The target is the cytochrome P460 domain-containing protein from Deinococci.

Target sequence: MKRWWLVVIAALTLGAAAQMGGTAEALWKFLQSQGYTLGWHYIPGEPTGKYPGGAPHGAILRTFTNDIAFDALSAKTFPLPEGAIIVKENYTPGGELAAVTVMQKIAGFNPEGGDWFWAKYAPDGAVQASGKVGGCIGCHAQKKATDWIFSGNE

Starting minibinder sequence: SLMELVKDAIENLKKYAHELTPEEQIGVFKRLIKRLKKEAKTPKEKRLAKKIIKVLKRLSKLIEKAGEVKPEWIEEAIKVLEEVLKELQ

This is the structural model for those sequences.
Amino acid sequence: MKRWWLVVIAALTLGAAAQMGGTAEALWKFLQSQGYTLGWHYIPGEPTGKYPGGAPHGAILRTFTNDIAFDALSAKTFPLPEGAIIVKENYTPGGELAAVTVMQKIAGFNPEGGDWFWAKYAPDGAVQASGKVGGCIGCHAQKKATDWIFSGNE
Amino acid sequence: SLMELVKDAIENLKKYAHELTPEEQIGVFKRLIKRLKKEAKTPKEKRLAKKIIKVLKRLSKLIEKAGEVKPEWIEEAIKVLEEVLKELQ
Repeated sequence: MKRWWLVVIAALTLGAAAQMGGTAEALWKFLQSQGYTLGWHYIPGEPTGKYPGGAPHGAILRTFTNDIAFDALSAKTFPLPEGAIIVKENYTPGGELAAVTVMQKIAGFNPEGGDWFWAKYAPDGAVQASGKVGGCIGCHAQKKATDWIFSGNE
Repeated sequence: SLMELVKDAIENLKKYAHELTPEEQIGVFKRLIKRLKKEAKTPKEKRLAKKIIKVLKRLSKLIEKAGEVKPEWIEEAIKVLEEVLKELQ
């Protein structure tokens, strides 16, 4: 008998751990298992692909949203629901990936910070910061009205 | 653009395919197929996207039936992506 239901359970367990603020390592593996650069959405109504950025992220950015985040952003429904994930790739001026910064909505994780789990990764997936990251929260607090989310043009 | 998507796919397969379960790899192929259809705009691009899609659908069936991902199947996916990339450049 094929074990597809076991794979579904395992995938849901891994995704659930990442969604519940498990480990940043689990979140990274989940993102790679999804092939987010190949199948996820950009931010609705904004530039697709790479666009000019700035401090603190990088000179060139590329932002992806999973289905949950994309649908809520498209409907302008704030706050985003549990399981929403936003991935921002940070590039140097020379076009090299320098960091990957991620927001994951985890209900109850941090009500004071919009229940966002934050992570910053080196290009190889090494965790540079994760959890309730003060630098992320502090800057993103200016966007509380749109659930702590900067648009690609902001 | 279709060219950027093809470049991303080559990079992803080379870097991460060896870390994925069969079901995860099939999922990536299915999502990539959807994106290829969406990104292909011109008749040339649609023809090239169909070439990739045909290979990915066949490999997905092989992976599903075998319950494993053979390295030569990943190389076959990379090969068609590289061929298409060459025609897009």

All the structures and binding outcomes that follow come from a structure prediction model, and none has been measured.

The first mutant is A17G. A17 sits in helix 1 of the binder and makes no consistent contact with the target. The mutant ranks worse than the starting design, which remains the current lead. G17 does not engage the target either, but two contacts disappear on helix 2: binder E24 no longer rests on target S33, and binder R31 stops packing against target Q34. Glycine makes a backbone more flexible and supports a helix less well than alanine, so the substitution may loosen the end of helix 1 and shift the helix that follows.

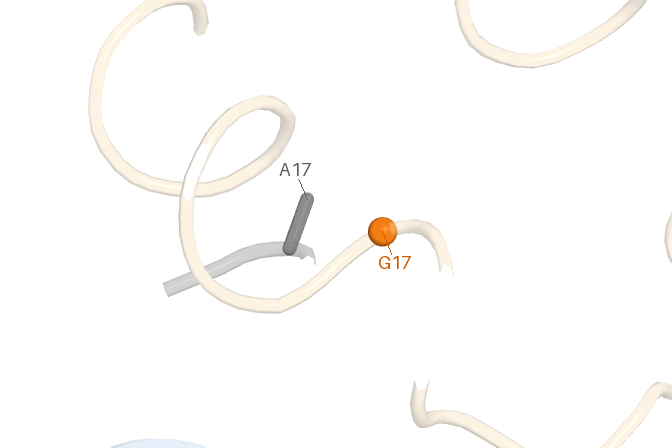
The A17G site, with the old side chain in gray and the new one in orange; target residues are blue in close-ups, but none is near enough to be drawn here. In every panel, a dashed line is a polar contact in that particular model; only those that persist from model to model count as bonds in the text.

V28T alters a helix 2 valine that lightly brushes target S33, Q34, G35 and L38. Predicted affinity decreases sharply, and the model can no longer place the binder with confidence. Threonine is nearly the same shape as valine, with a hydroxyl in place of one methyl group. The likely problem is therefore polarity: a hydroxyl buried between two proteins gives up its water and may find no hydrogen-bond partner in return.

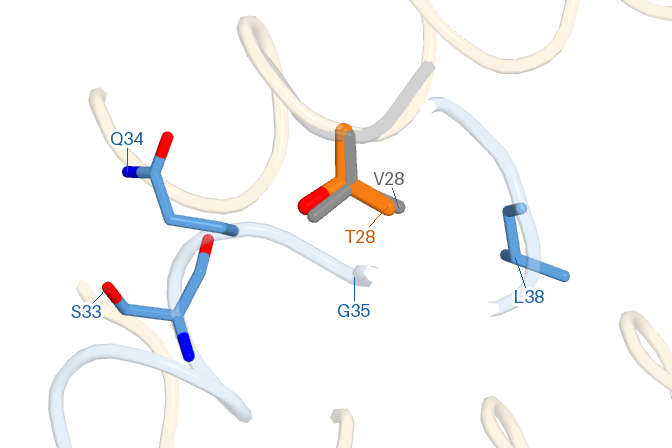
V28T laid onto the earlier design's pose, beside target S33, Q34, G35 and L38.

L5I+D8E+N12Y changes three residues along one face of helix 1. Binder L5 and N12 both lie against target L38, while D8 forms a salt bridge with target R62. The combination is predicted to boost binding and becomes the current lead. I5 and E8 keep the contacts of their predecessors. Y12 does more than the asparagine did, packing against target Q32, G35 and L38 and hydrogen bonding to the backbone of Q32. Elsewhere, binder L32 loses its contact with L38. The tyrosine is a plausible source of the gain, since a flat ring can cover the helix surface that a glycine such as G35 leaves open, but the three substitutions arrive together and its share is not isolated.

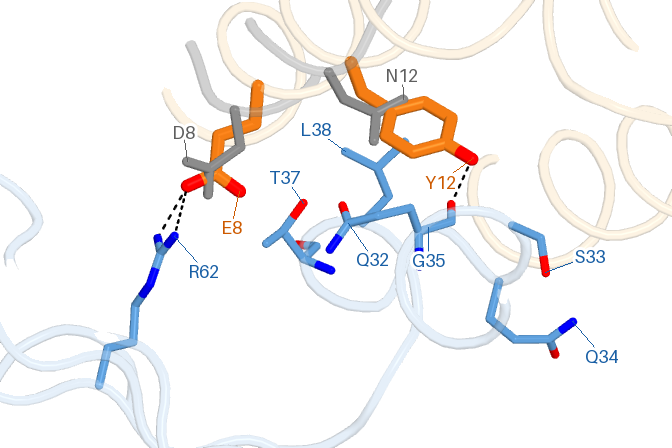
N12Y and D8E, with target residues including Q32, G35, L38 and R62.

In Y12L+L20R+R31Y, the residues replaced are that tyrosine, a loop leucine that touches target S33, and a helix 2 arginine that lies along target Q34 and hydrogen bonds to its backbone. By the model, this mutant is far less likely to bind than the current lead. No reliable pose emerges, so there are no new contacts to inspect. Leucine cannot supply the side-chain hydrogen bond of Y12, and tyrosine may not reach the backbone as R31 does, but any of the three substitutions could be responsible.

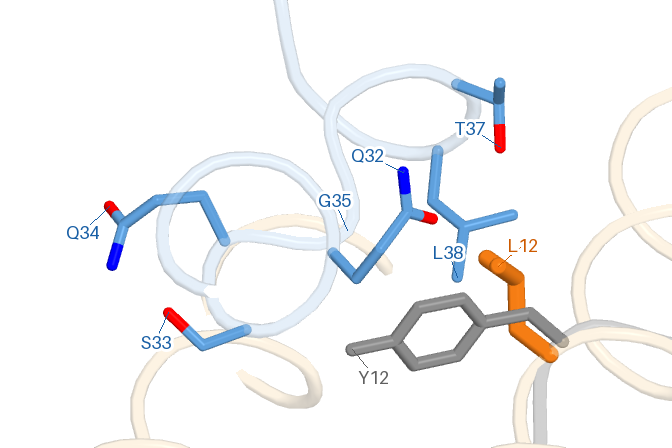
Y12L superimposed on the earlier pose, near target Q32, G35 and L38.

E8T+V28S+R31Y involves both binder helices at the interface. In the current lead, E8 pairs with target R62, V28 grazes the patch around target G35, and R31 bonds to the Q34 backbone. The modelled interaction gets much weaker, and the binder's position becomes uncertain. Threonine has no charge to offer R62, and serine puts a hydroxyl at position 28, as the unfavorable V28T did. Those costs may add to the loss of R31, though they cannot be separated here.

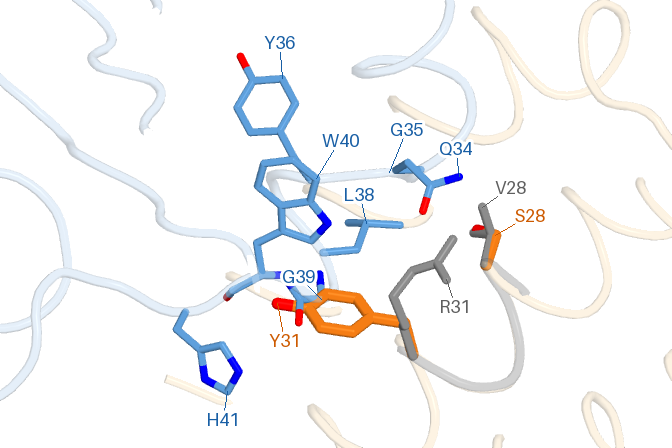
R31Y and V28S placed on the earlier pose, with target residues including Q34, G35, L38 and G39.

L32W enlarges a helix 2 leucine that has no stable target contact in the current lead. The mutant ranks far worse, with no dependable placement on the target. The contacts do not explain this. One possibility is that the bulky indole ring lacks room among the side chains around it and disturbs the binding face.

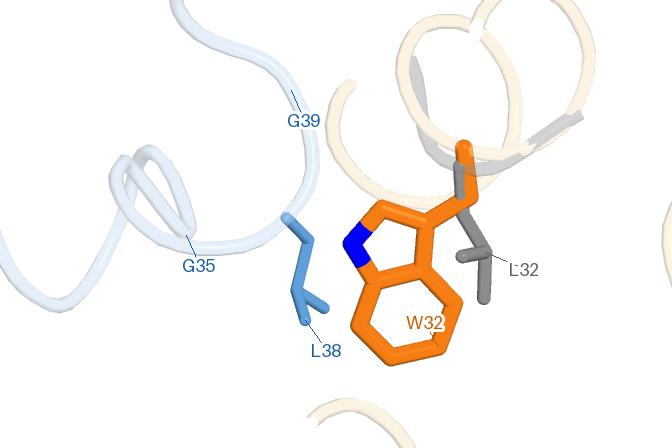
L32W overlaid on the earlier pose, next to target G35, L38 and G39.

R31W replaces only the binder arginine that packs on target Q34 and bonds to its backbone. It is predicted to diminish binding greatly, and the model settles on no convincing complex. Arginine carries several hydrogen-bond donors at the end of a long, flexible chain, which suits it to reaching exposed backbone carbonyls. A rigid tryptophan probably cannot reproduce that geometry. The same reasoning could apply to the two mutants containing R31Y.

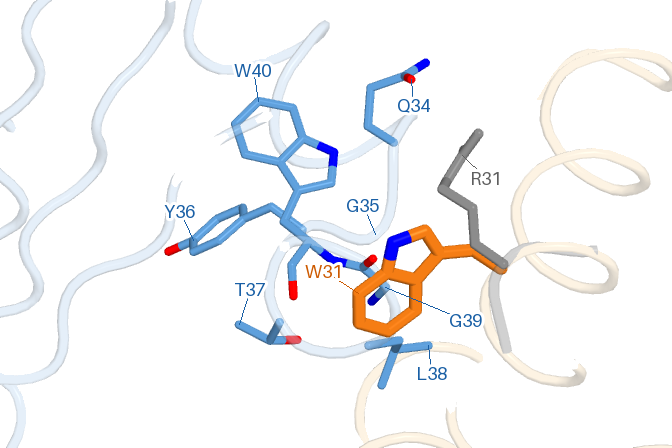
R31W laid onto the earlier pose, alongside the target stretch from Q34 to W40.

E24M exchanges a helix 2 glutamate, which rests against target S33, for an uncharged side chain of similar length. Predicted affinity decreases, so the glutamate stays. M24 still touches S33, but binder Y12 no longer packs on target Q32. A polar residue may be better suited to this spot beside a serine, and the change on the other helix suggests that the binder sits a little differently.

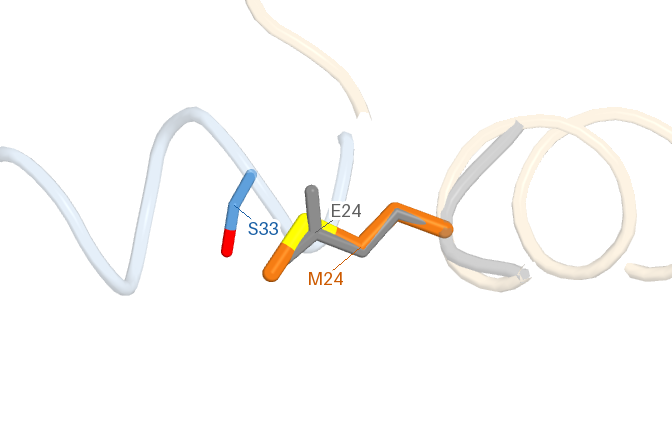
E24M beside target S33, with the old binder laid onto the new pose.

E8D shortens the binder's salt-bridge partner for target R62 by one methylene group, restoring the starting residue. The modelled interaction gets stronger, and this mutant takes over as the current lead. D8 keeps the salt bridge, while binder Y16 loses a hydrogen bond to target Q32, so the contacts offer no simple explanation. Aspartate may hold the charge in place with less flexibility to give up. The result also suggests that the earlier triple mutant improved despite D8E, a reminder that a favorable combination can contain an unfavorable substitution.

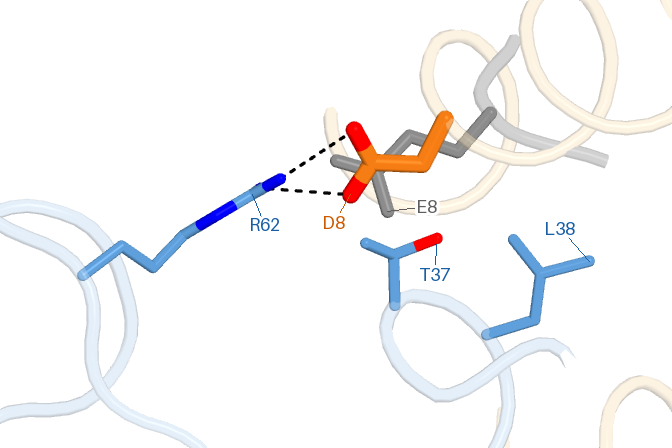
E8D, with target T37, L38 and R62.

E23Y+V28S+L32I falls entirely within helix 2. In the current lead, E23 has no regular partner on the target, V28 skims target S33, Q34, G35 and L38, and L32 is again in contact with L38. This mutant ranks far worse and yields no trustworthy pose. V28S is a natural suspect, given the effect of a hydroxyl in V28T. Isoleucine, which branches close to the backbone, could also fit poorly at position 32, and the effect of E23Y is unknown.

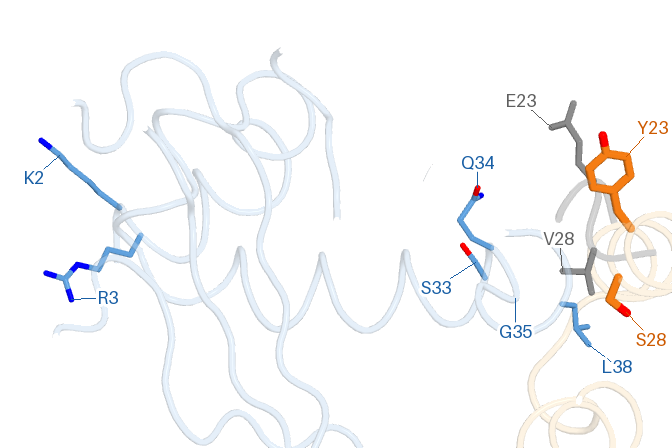
V28S and E23Y, with target K2, R3, S33, Q34, G35 and L38.

L32W now appears alone in the D8 background, where the leucine it replaces packs against target L38. Predicted affinity falls steeply, and the model is again unsure where the binder belongs. Whether or not the leucine touches L38, simply inserting tryptophan among these neighbors is unfavorable, which is consistent with crowding.

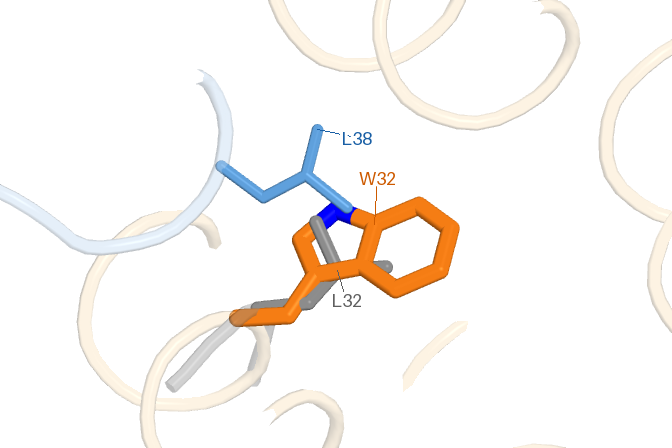
L32W superimposed on the earlier pose, beside target L38.

E23W+R31L+R35I makes three charged helix 2 positions hydrophobic. Binder E23 has no lasting target contact. R31 bonds to the backbone of target Q34 and lies on Q34 and G39, while R35 hydrogen bonds to the backbone of target T37 and both bonds to and leans on target Y42. The model finds this mutant much less likely to bind and gives it no clear pose. Neither leucine nor isoleucine can donate a side-chain hydrogen bond, so the loss of both arginines is a reasonable explanation, although the individual costs are unresolved.

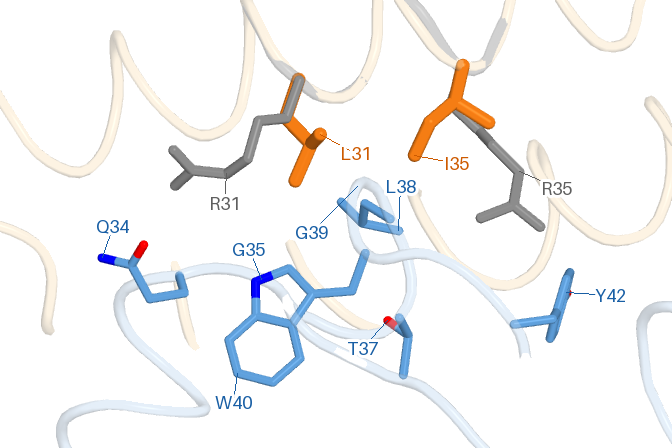
R31L and R35I set on the earlier pose, with target residues including Q34, T37, G39 and Y42.

T21N changes a residue in the loop between binder helices 1 and 2, where the threonine makes no persistent contact with the target. The ranking is essentially unchanged, and the current lead is kept. N21 finds no steady partner either. Exchanging one small polar residue for another appears to matter little at this position.

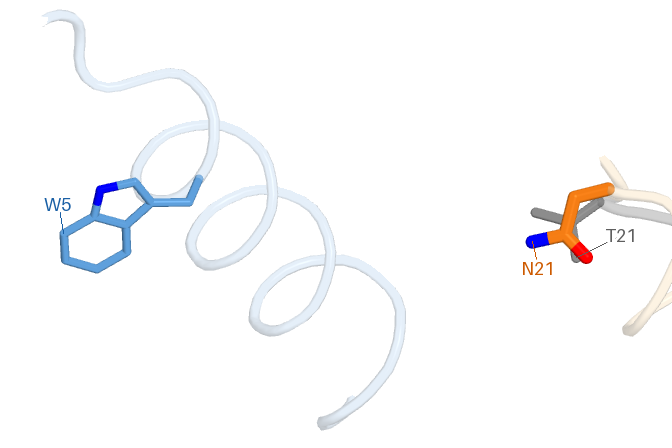
T21N, with target W5.

D8H+Y12W+L20S replaces the aspartate paired with target R62, the tyrosine covering target Q32, G35 and L38, and the loop leucine on target S33. The modelled interaction becomes far weaker. H8 only grazes L38 and R62, with no salt bridge, and S20 scarcely reaches S33. W12 retains the hydrogen bond to the Q32 backbone and still covers G35 and L38, but no longer packs on Q32. Binder V28 gains packing against target Q34, while binder A9, E24 and R31 lose theirs against L38, S33 and Q34, respectively. The lost charge pair and altered side-chain sizes may together shift the binder, and the blame cannot be assigned to one substitution.

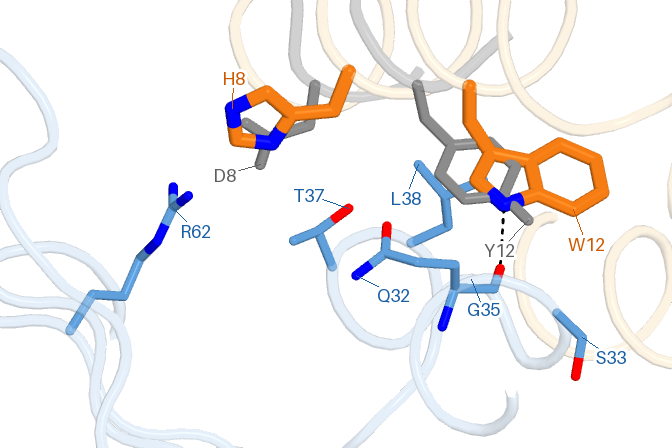
Y12W and D8H, with target Q32, S33, G35, T37, L38 and R62.

I5L+A9G+L32W changes three binder residues that all pack against target L38, two from helix 1 and one from helix 2. Predicted affinity increases, making this the current lead. L5 and W32 both contact L38, whereas G9 hardly touches it. Binder V28 now packs on target Q34, and R35 gains contact with target G39 and a hydrogen bond to the backbone of target W40. Tryptophan at position 32 is strongly unfavorable alone in the same background, so its effect depends on the accompanying substitutions. A plausible reading is that removing the methyl group of A9, perhaps helped by the different branching of L5, makes room for the ring. Neither helix 1 substitution is tested alone, so this remains an inference.

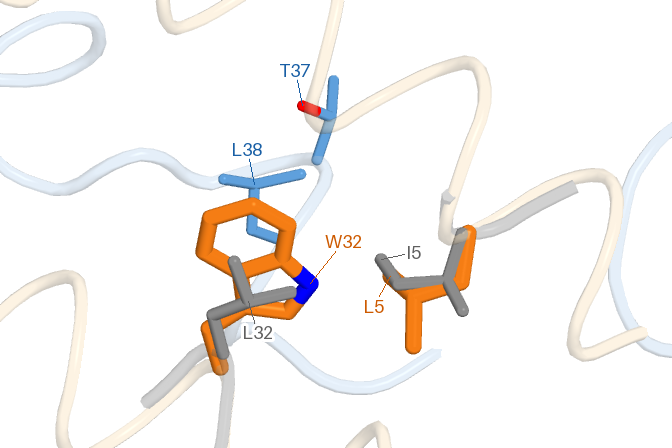
I5L and L32W, with target T37 and L38.

This last mutant is the best design overall. It ranks far better than the starting design, and its interface is predicted with confidence. Because positions 5 and 8 have returned to their original residues, the net change is A9G+N12Y+L32W.

Final sequence: SLMELVKDGIEYLKKYAHELTPEEQIGVFKRWIKRLKKEAKTPKEKRLAKKIIKVLKRLSKLIEKAGEVKPEWIEEAIKVLEEVLKELQ

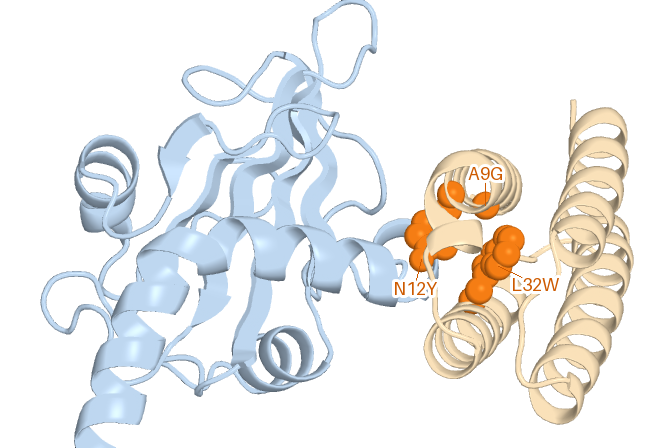
The whole final complex, with the target in pale blue, the binder in pale orange and the side chains that differ from the start as orange spheres.

The predictions favor a binder that surrounds target L38 with hydrophobic side chains and hydrogen bonds to the exposed backbone nearby. Binder L5, Y12 and W32 provide that packing, and Y12 also covers target G35 and bonds to the Q32 backbone. Position 28 is best served by a small nonpolar residue, here valine, against target Q34 and G35. Arginines at 31 and 35 supply long, flexible donors for the backbone of target Q34, T37 and W40, with the more direct evidence supporting R31. Position 8 favors an acid facing target R62, with aspartate preferred to glutamate. Binder Y16 on target Q32, and L20 and E24 on target S33, complete the interface.

The predictions argue against a hydroxyl at position 28, aromatic or aliphatic replacements for R31, methionine at 24 and glycine at 17. Combinations that remove the acid at 8, or replace Y12 and L20, also fare poorly. Tryptophan at 32 is favored only in the company of L5 and G9, so added bulk beside target L38 is best considered together with the binder residues that must accommodate it.